A tryptophan on a loop between helices, flanked by leucines, marks the binding site on this target, a HigA-family addiction module antidote protein from Dyella. The binder is a 121-residue nanobody. All structures and binding outcomes here come from computation, not experiment.

Target sequence: MQLDNTAPLRDPGVVLRDDYLRPLAWSTRDLAQSSGVPAWLLRRIMKGAPLHAEEAFRLGVALRTSPFYWLALQARYDLWRFECELAQD

Starting nanobody: QVQLQESGGGLEQPGGSLRLSCATSGVISSISFIGWYRQAPGKQRELVATFTGPDKILYADFVEGRFTISRDNAKNTVYLQMNGLRPEDTAVYYCHATRTPSGFEPPQFYWGQGTQVTVSS

Numbering is sequential along each chain, not by an antibody scheme. Initially, binder Phe33 (CDR1), Thr52 and Leu58 (CDR2) surround that tryptophan, Trp26, while CDR3 reaches target Tyr20, Pro23, Leu24 and Tyr69. Each trial mutates the reference, the best design so far.

## Trial 1

Problem: True or false: L58Y+P107L would outperform the starting design.

Solution: False; it is predicted to underperform badly. Binder Leu58 lies against target Trp26 and Asp30, and Pro107 in CDR3 against target Asp19 and Tyr20. The larger replacements may crowd these spots, but no reliable pose emerges to check.

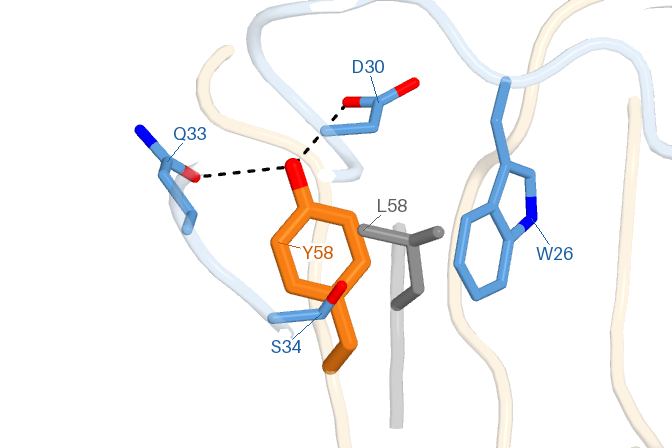
L58Y, with the old side chain gray, the new one orange, and target Trp26, Asp30, Gln33 and Ser34 blue. The close-ups each come from a single predicted structure, whose polar contacts are dashed; the discussion ignores those that don't recur across predictions.

## Trial 2

Problem: Does L58P+P101K bind more tightly than the reference?

Solution: No, far less tightly in the prediction, which cannot place it confidently. Binder Pro101 in CDR3 only grazes the target, so suspicion falls on position 58, where proline could bend the backbone and forfeit leucine's contact with target Trp26.

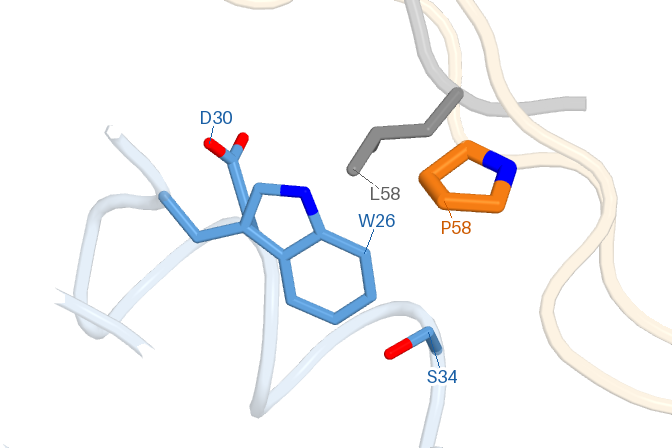
L58P beside target Trp26, Asp30 and Ser34.

## Trial 3

Problem: Is F33L+F109W a gain or a loss for binding?

Solution: A large predicted loss. Binder Leu33 keeps target Leu24 and Trp26 but loses Leu63, as does binder Thr100's hydrogen bond. In CDR3, Trp109 adds target Asp19 to Pro23 and Leu24. The smaller leucine may underfill a hydrophobic patch, though neither mutation is tested alone.

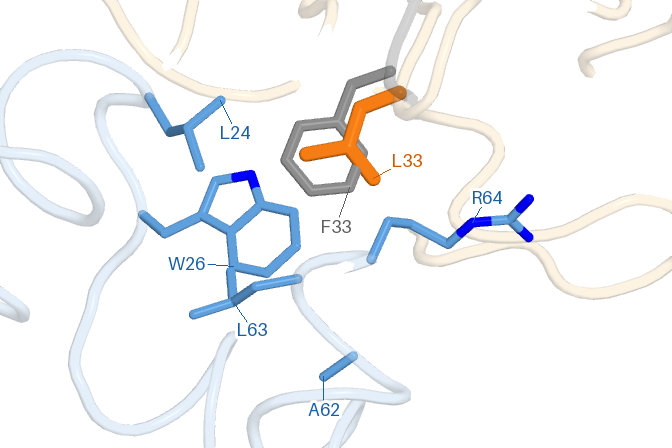
F33L among target Leu24, Trp26 and Leu63.

## Trial 4

Problem: True or false: L58T+T98W would boost affinity.

Solution: False; computed affinity falls sharply, with no dependable pose. Threonine offers target Trp26 less hydrophobic surface than leucine, and tryptophan may not fit where the small CDR3 residue Thr98 meets target Leu24.

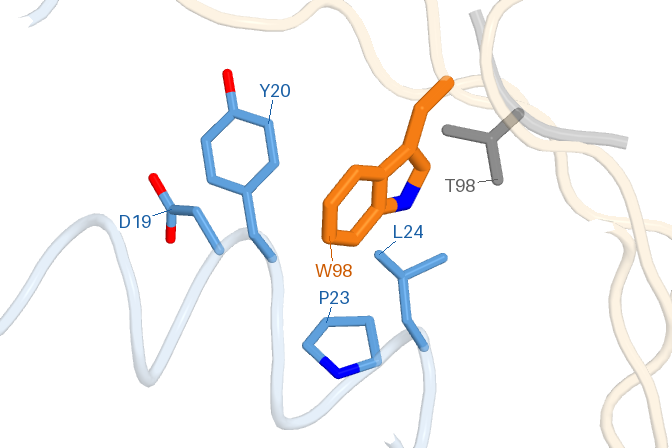
T98W near target Tyr20, Pro23 and Leu24.

## Trial 5

Problem: Rank T52I+F104Y+P107M against the reference.

Solution: The variant is predicted to bind more strongly. Binder Ile52 keeps target Trp26 and adds Ala62 and Arg64. Met107 keeps target Tyr20 and trades Asp19 for Pro23 and Leu24. In CDR3, Tyr104 only brushes target Tyr69, where phenylalanine rested, and binder Ser32 loses a backbone hydrogen bond. Wider hydrophobic coverage plausibly outweighs these losses. All three mutations carry forward.

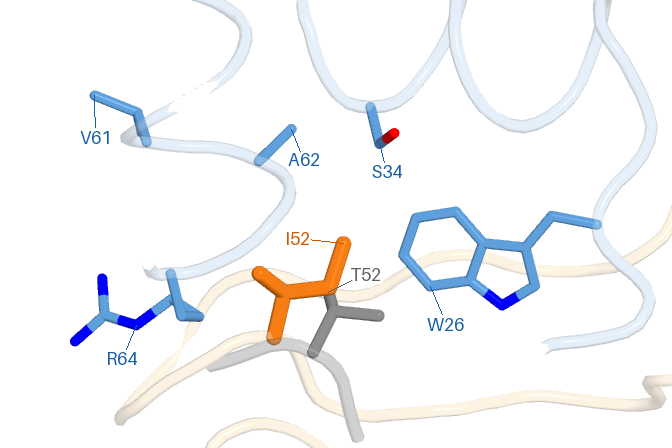
T52I with target Trp26, Ala62 and Arg64.

## Trial 6

Problem: True or false: L58I+F109M would outperform the reference.

Solution: False; the two are predicted to roughly tie, so the reference stays. Binder Ile58 retains target Trp26, Asp30, Gln33 and Ser34, while Met109 retains target Pro23 and Leu24. Similar nonpolar side chains apparently do similar work.

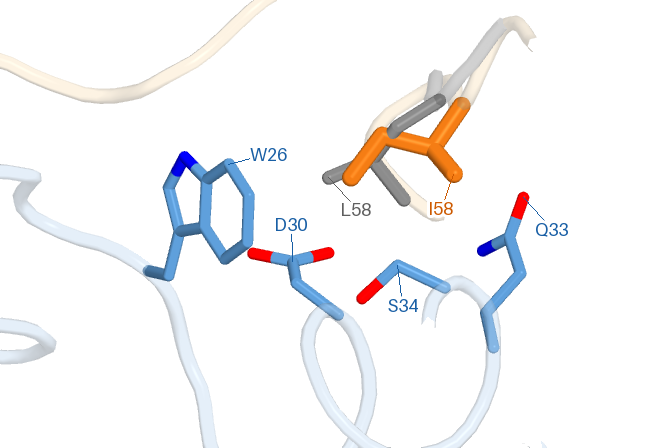
L58I alongside target Trp26, Asp30, Gln33 and Ser34.

## Trial 7

Problem: Does G53Q+G103Y+F109I tighten binding?

Solution: No, modelled binding is much weaker. Gln53 in CDR2 hardly engages the target, while Tyr103 in CDR3 gains target Arg64, Thr65 and Ser66. However, binder Ile109 loses target Leu24, and binder Ile52 slips off target Ala62 and Arg64. Shorter reach at 109 or lost glycine flexibility could be responsible.

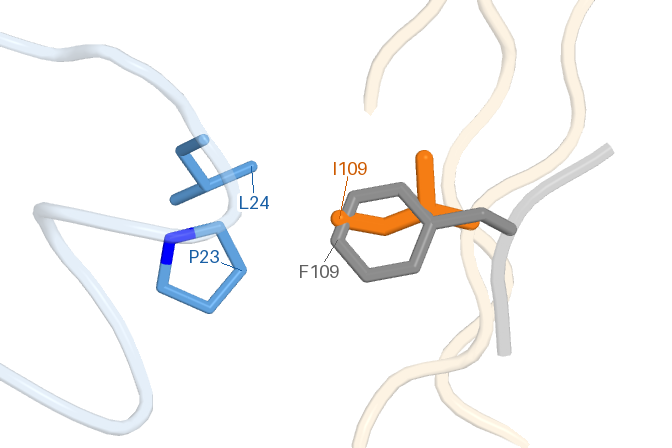
F109I beside target Pro23 and Leu24.

## Trial 8

Problem: Would you call I52M+T100P a gain or a loss?

Solution: A heavy loss, as computed. Binder Met52 keeps target Trp26 but exchanges Ala62 and Arg64 for Ser34. Pro100 in CDR3 touches target Arg64 but lacks the hydroxyl with which threonine bonds to its backbone, a plausible cost.

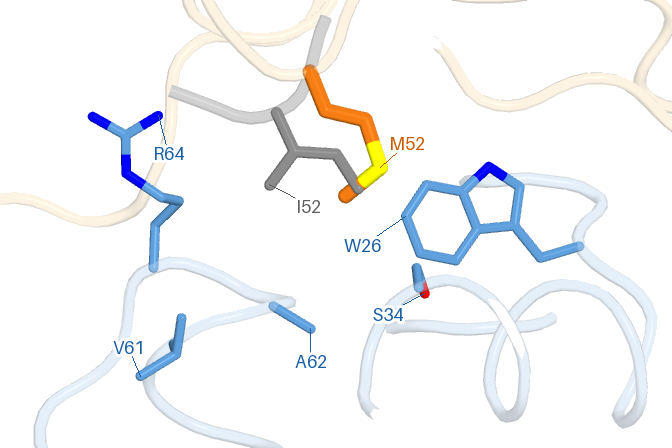
I52M among target Trp26, Ser34, Ala62 and Arg64.

## Trial 9

Problem: True or false: I52L+Y104H would raise affinity.

Solution: False; predicted affinity goes down. Binder Leu52 trades packing against target Ala62 and Arg64 for Ser34 and a backbone hydrogen bond to Arg64. His104 settles against target Ser66 and Tyr69, while binder Phe33 loses target Leu63 and Arg64. These mixed changes do not clearly explain the decline.

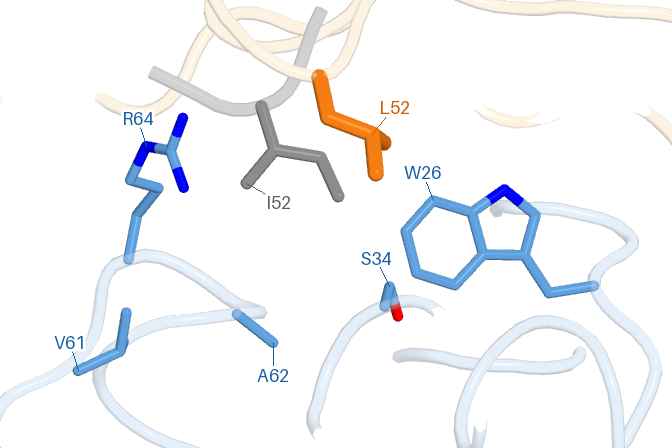
I52L with target Trp26, Ser34, Ala62 and Arg64.

## Trial 10

Problem: Which binds more strongly, G53T+L58F+P101L or the reference?

Solution: The reference, by a wide predicted margin; the variant's placement is uncertain. Of the replaced binder residues, only Leu58 makes substantial contact. A rigid ring may fit poorly in its place beside target Trp26, although replacing Gly53 could also strain CDR2.

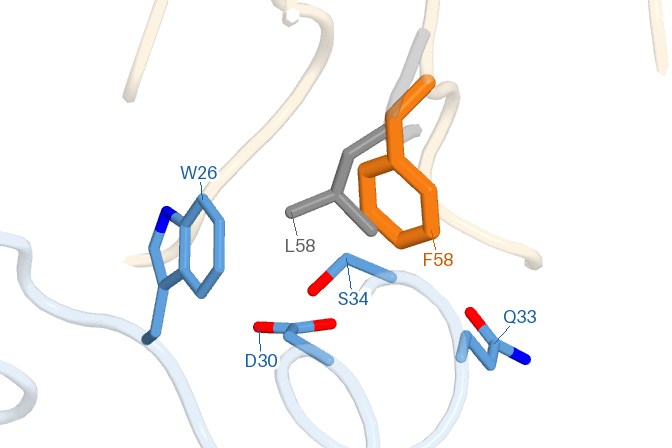
L58F near target Trp26, Asp30, Gln33 and Ser34.

## Trial 11

Problem: True or false: F33Y+I52H would bind better than the reference.

Solution: False; it is expected to bind far worse and has no trustworthy pose. Binder Phe33 and Ile52 both press against target Trp26 and Arg64. Both mutations put polar groups into this largely nonpolar packing, perhaps without hydrogen-bond partners.

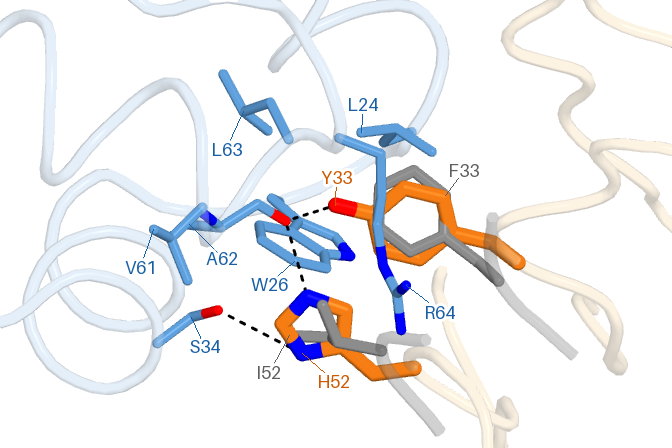
F33Y+I52H around target Leu24, Trp26, Leu63 and Arg64.

## Trial 12

Problem: Does T100I+G103V+M107I hold the target more tightly?

Solution: No, much less tightly in the model. Binder Ile100 loses the hydrogen bond to target Arg64, and Ile107 keeps target Tyr20 but gives up Pro23 and Leu24, probably for lack of methionine's reach. Val103's closer contact with target Tyr69 does not compensate.

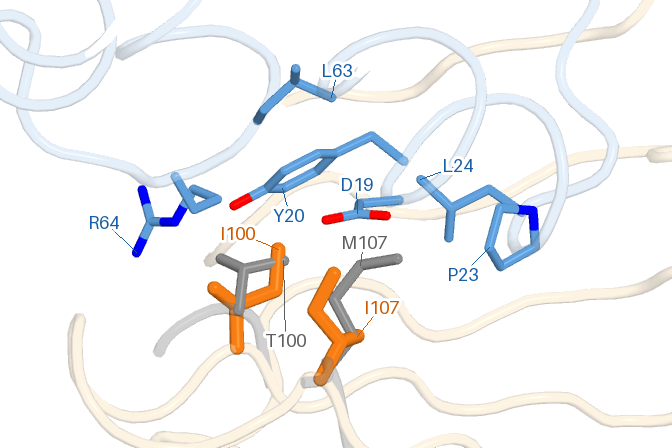
T100I+M107I with target Tyr20, Pro23, Leu24 and Arg64.

## Trial 13

Problem: In your view, is I28T+F109H a gain or a loss?

Solution: A predicted gain, and both mutations are kept. Position 28 in CDR1 makes no lasting contact before or after. Binder His109 covers target Pro23 and Leu24 as phenylalanine did, with a more polar ring. Binder Ile52 gains a backbone hydrogen bond to target Arg64 while losing some packing. Similar shifts accompany trial 9's loss, so the cause remains unclear.

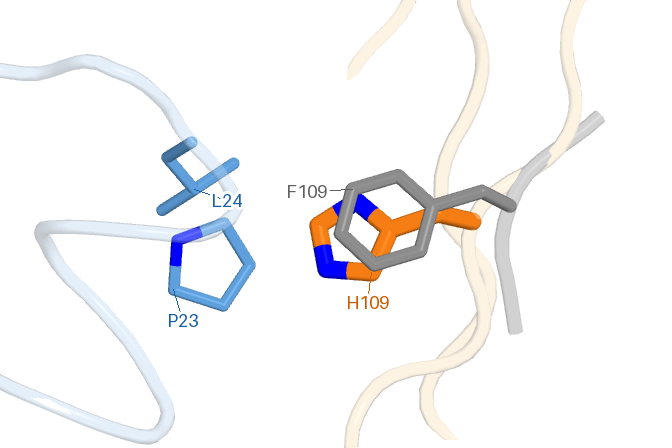
F109H beside target Pro23 and Leu24.

## Trial 14

Problem: True or false: F33V+G103D would increase affinity.

Solution: False; modelled affinity drops steeply, leaving no convincing pose. Valine is probably too short to span target Leu24 and Trp26 as binder Phe33 does. Binder Gly103 now shares a backbone hydrogen bond with target Ser66, which aspartate might disturb.

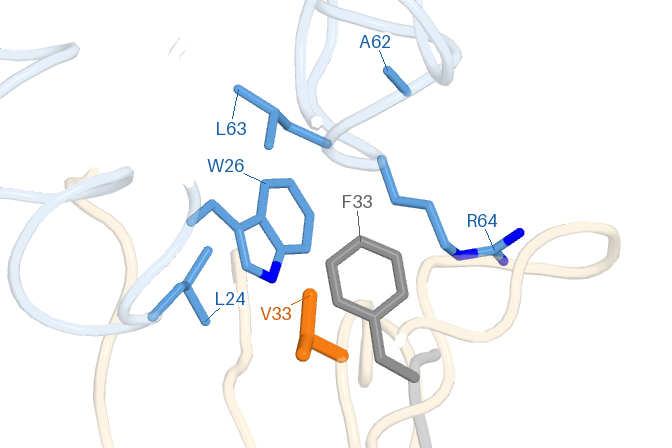
F33V among target Leu24, Trp26 and Leu63.

## Trial 15

Problem: Rank S32G+Y104I against the reference.

Solution: The reference is predicted to bind more strongly. Its Tyr104 now hydrogen-bonds to target Ser66 and lies against Phe68 and Tyr69, whereas isoleucine, lacking ring and hydroxyl, holds no stable contact. Gly32 in CDR1 also loses most of serine's contact with target Arg64. Either loss could matter.

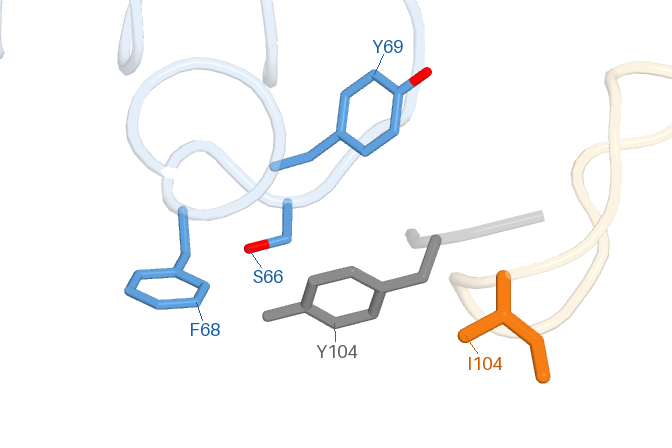
Y104I near target Ser66, Phe68 and Tyr69.

## Trial 16

Problem: True or false: I52F+L58Y+Y104R would outperform the reference.

Solution: False; it is computed to fall far short and cannot be positioned reliably. Two rings may overcrowd target Trp26 where binder Ile52 and Leu58 fit, and arginine may poorly replace tyrosine against target Phe68 and Tyr69.

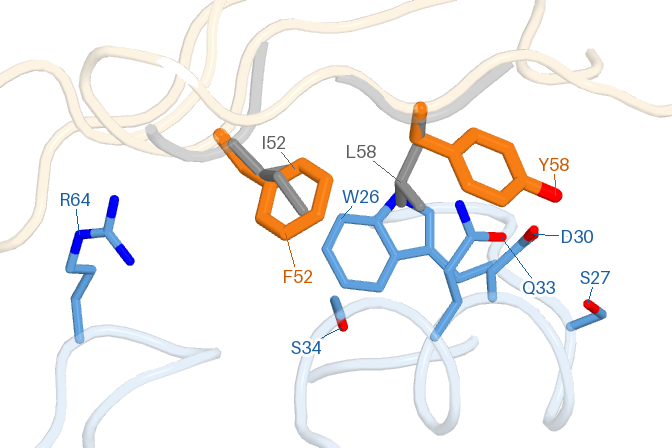
I52F+L58Y, overlaid on the reference pose, with target Trp26, Gln33, Ser34 and Arg64.

## Trial 17

Problem: Does G53I+S102N bind more tightly than the reference?

Solution: No, less tightly by prediction. Binder Ile53 takes over Ile52's backbone hydrogen bond to target Arg64, and binder Tyr104 loses target Phe68. Asn102 in CDR3, like serine, only skims target Arg64. Replacing glycine may shift CDR2 unfavorably.

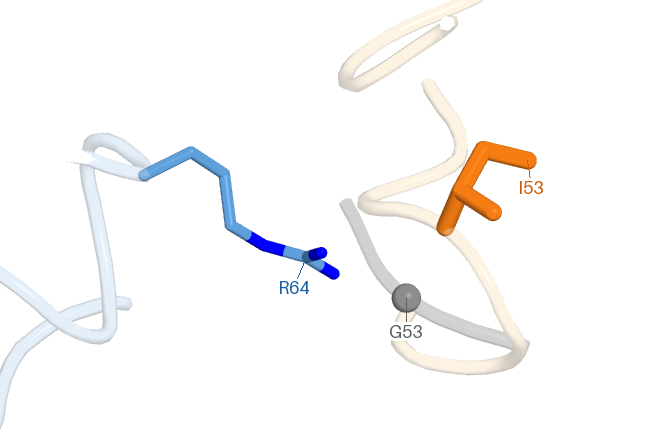
G53I beside target Arg64.

## Trial 18

Problem: Is P101I+M107F a gain or a loss for binding?

Solution: A predicted gain, and both mutations carry forward. Binder Phe107 keeps target Tyr20 and Leu24 and extends to Leu63 and Arg64, while binder Glu105 gains a backbone hydrogen bond to target Tyr20. The broad ring probably fills this patch better, though Ile101, still without stable contact, may help by reshaping CDR3.

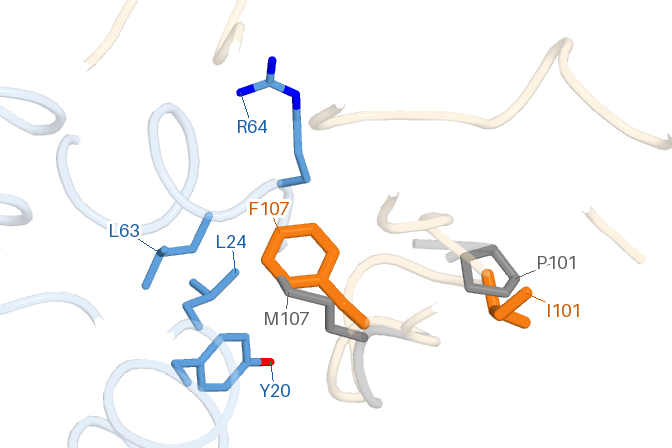
P101I+M107F with target Tyr20, Leu24, Leu63 and Arg64.

## What the target wants

The best design carries I28T+T52I+P101I+F104Y+P107F+F109H. It has a confidently modelled interface and is predicted to bind far better than the start.

Final sequence: QVQLQESGGGLEQPGGSLRLSCATSGVTSSISFIGWYRQAPGKQRELVATFIGPDKILYADFVEGRFTISRDNAKNTVYLQMNGLRPEDTAVYYCHATRTISGYEPFQHYWGQGTQVTVSS

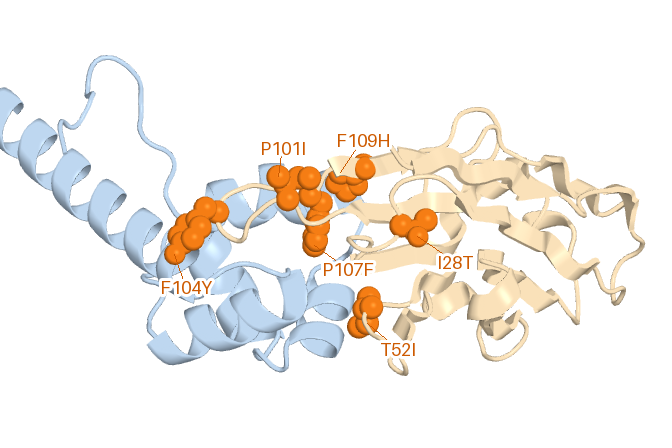
The final complex, target pale blue and binder pale orange, with side chains that differ from the start as orange spheres.

The predictions favor a fitted hydrophobic rim around target Trp26: phenylalanine at binder position 33, isoleucine at 52, and leucine or isoleucine at 58. In CDR3 they favor Phe107 spanning target Tyr20, Leu24 and Leu63, and Tyr104 against target Ser66, Phe68 and Tyr69. Binder position 109 covers target Pro23 and Leu24 with histidine, though phenylalanine and methionine also reach both. Two framework contacts appear in both the starting and final designs but go untested: Tyr37's hydrogen bond to the backbone of target Leu24, and Asp61's salt bridge with target Arg29.

In the binder, the predictions disfavor smaller or more polar residues at 33, rings at 52 or 58, and replacing Gly53, Thr100 or Gly103. Because every trial combines mutations, these preferences for individual positions remain inferences.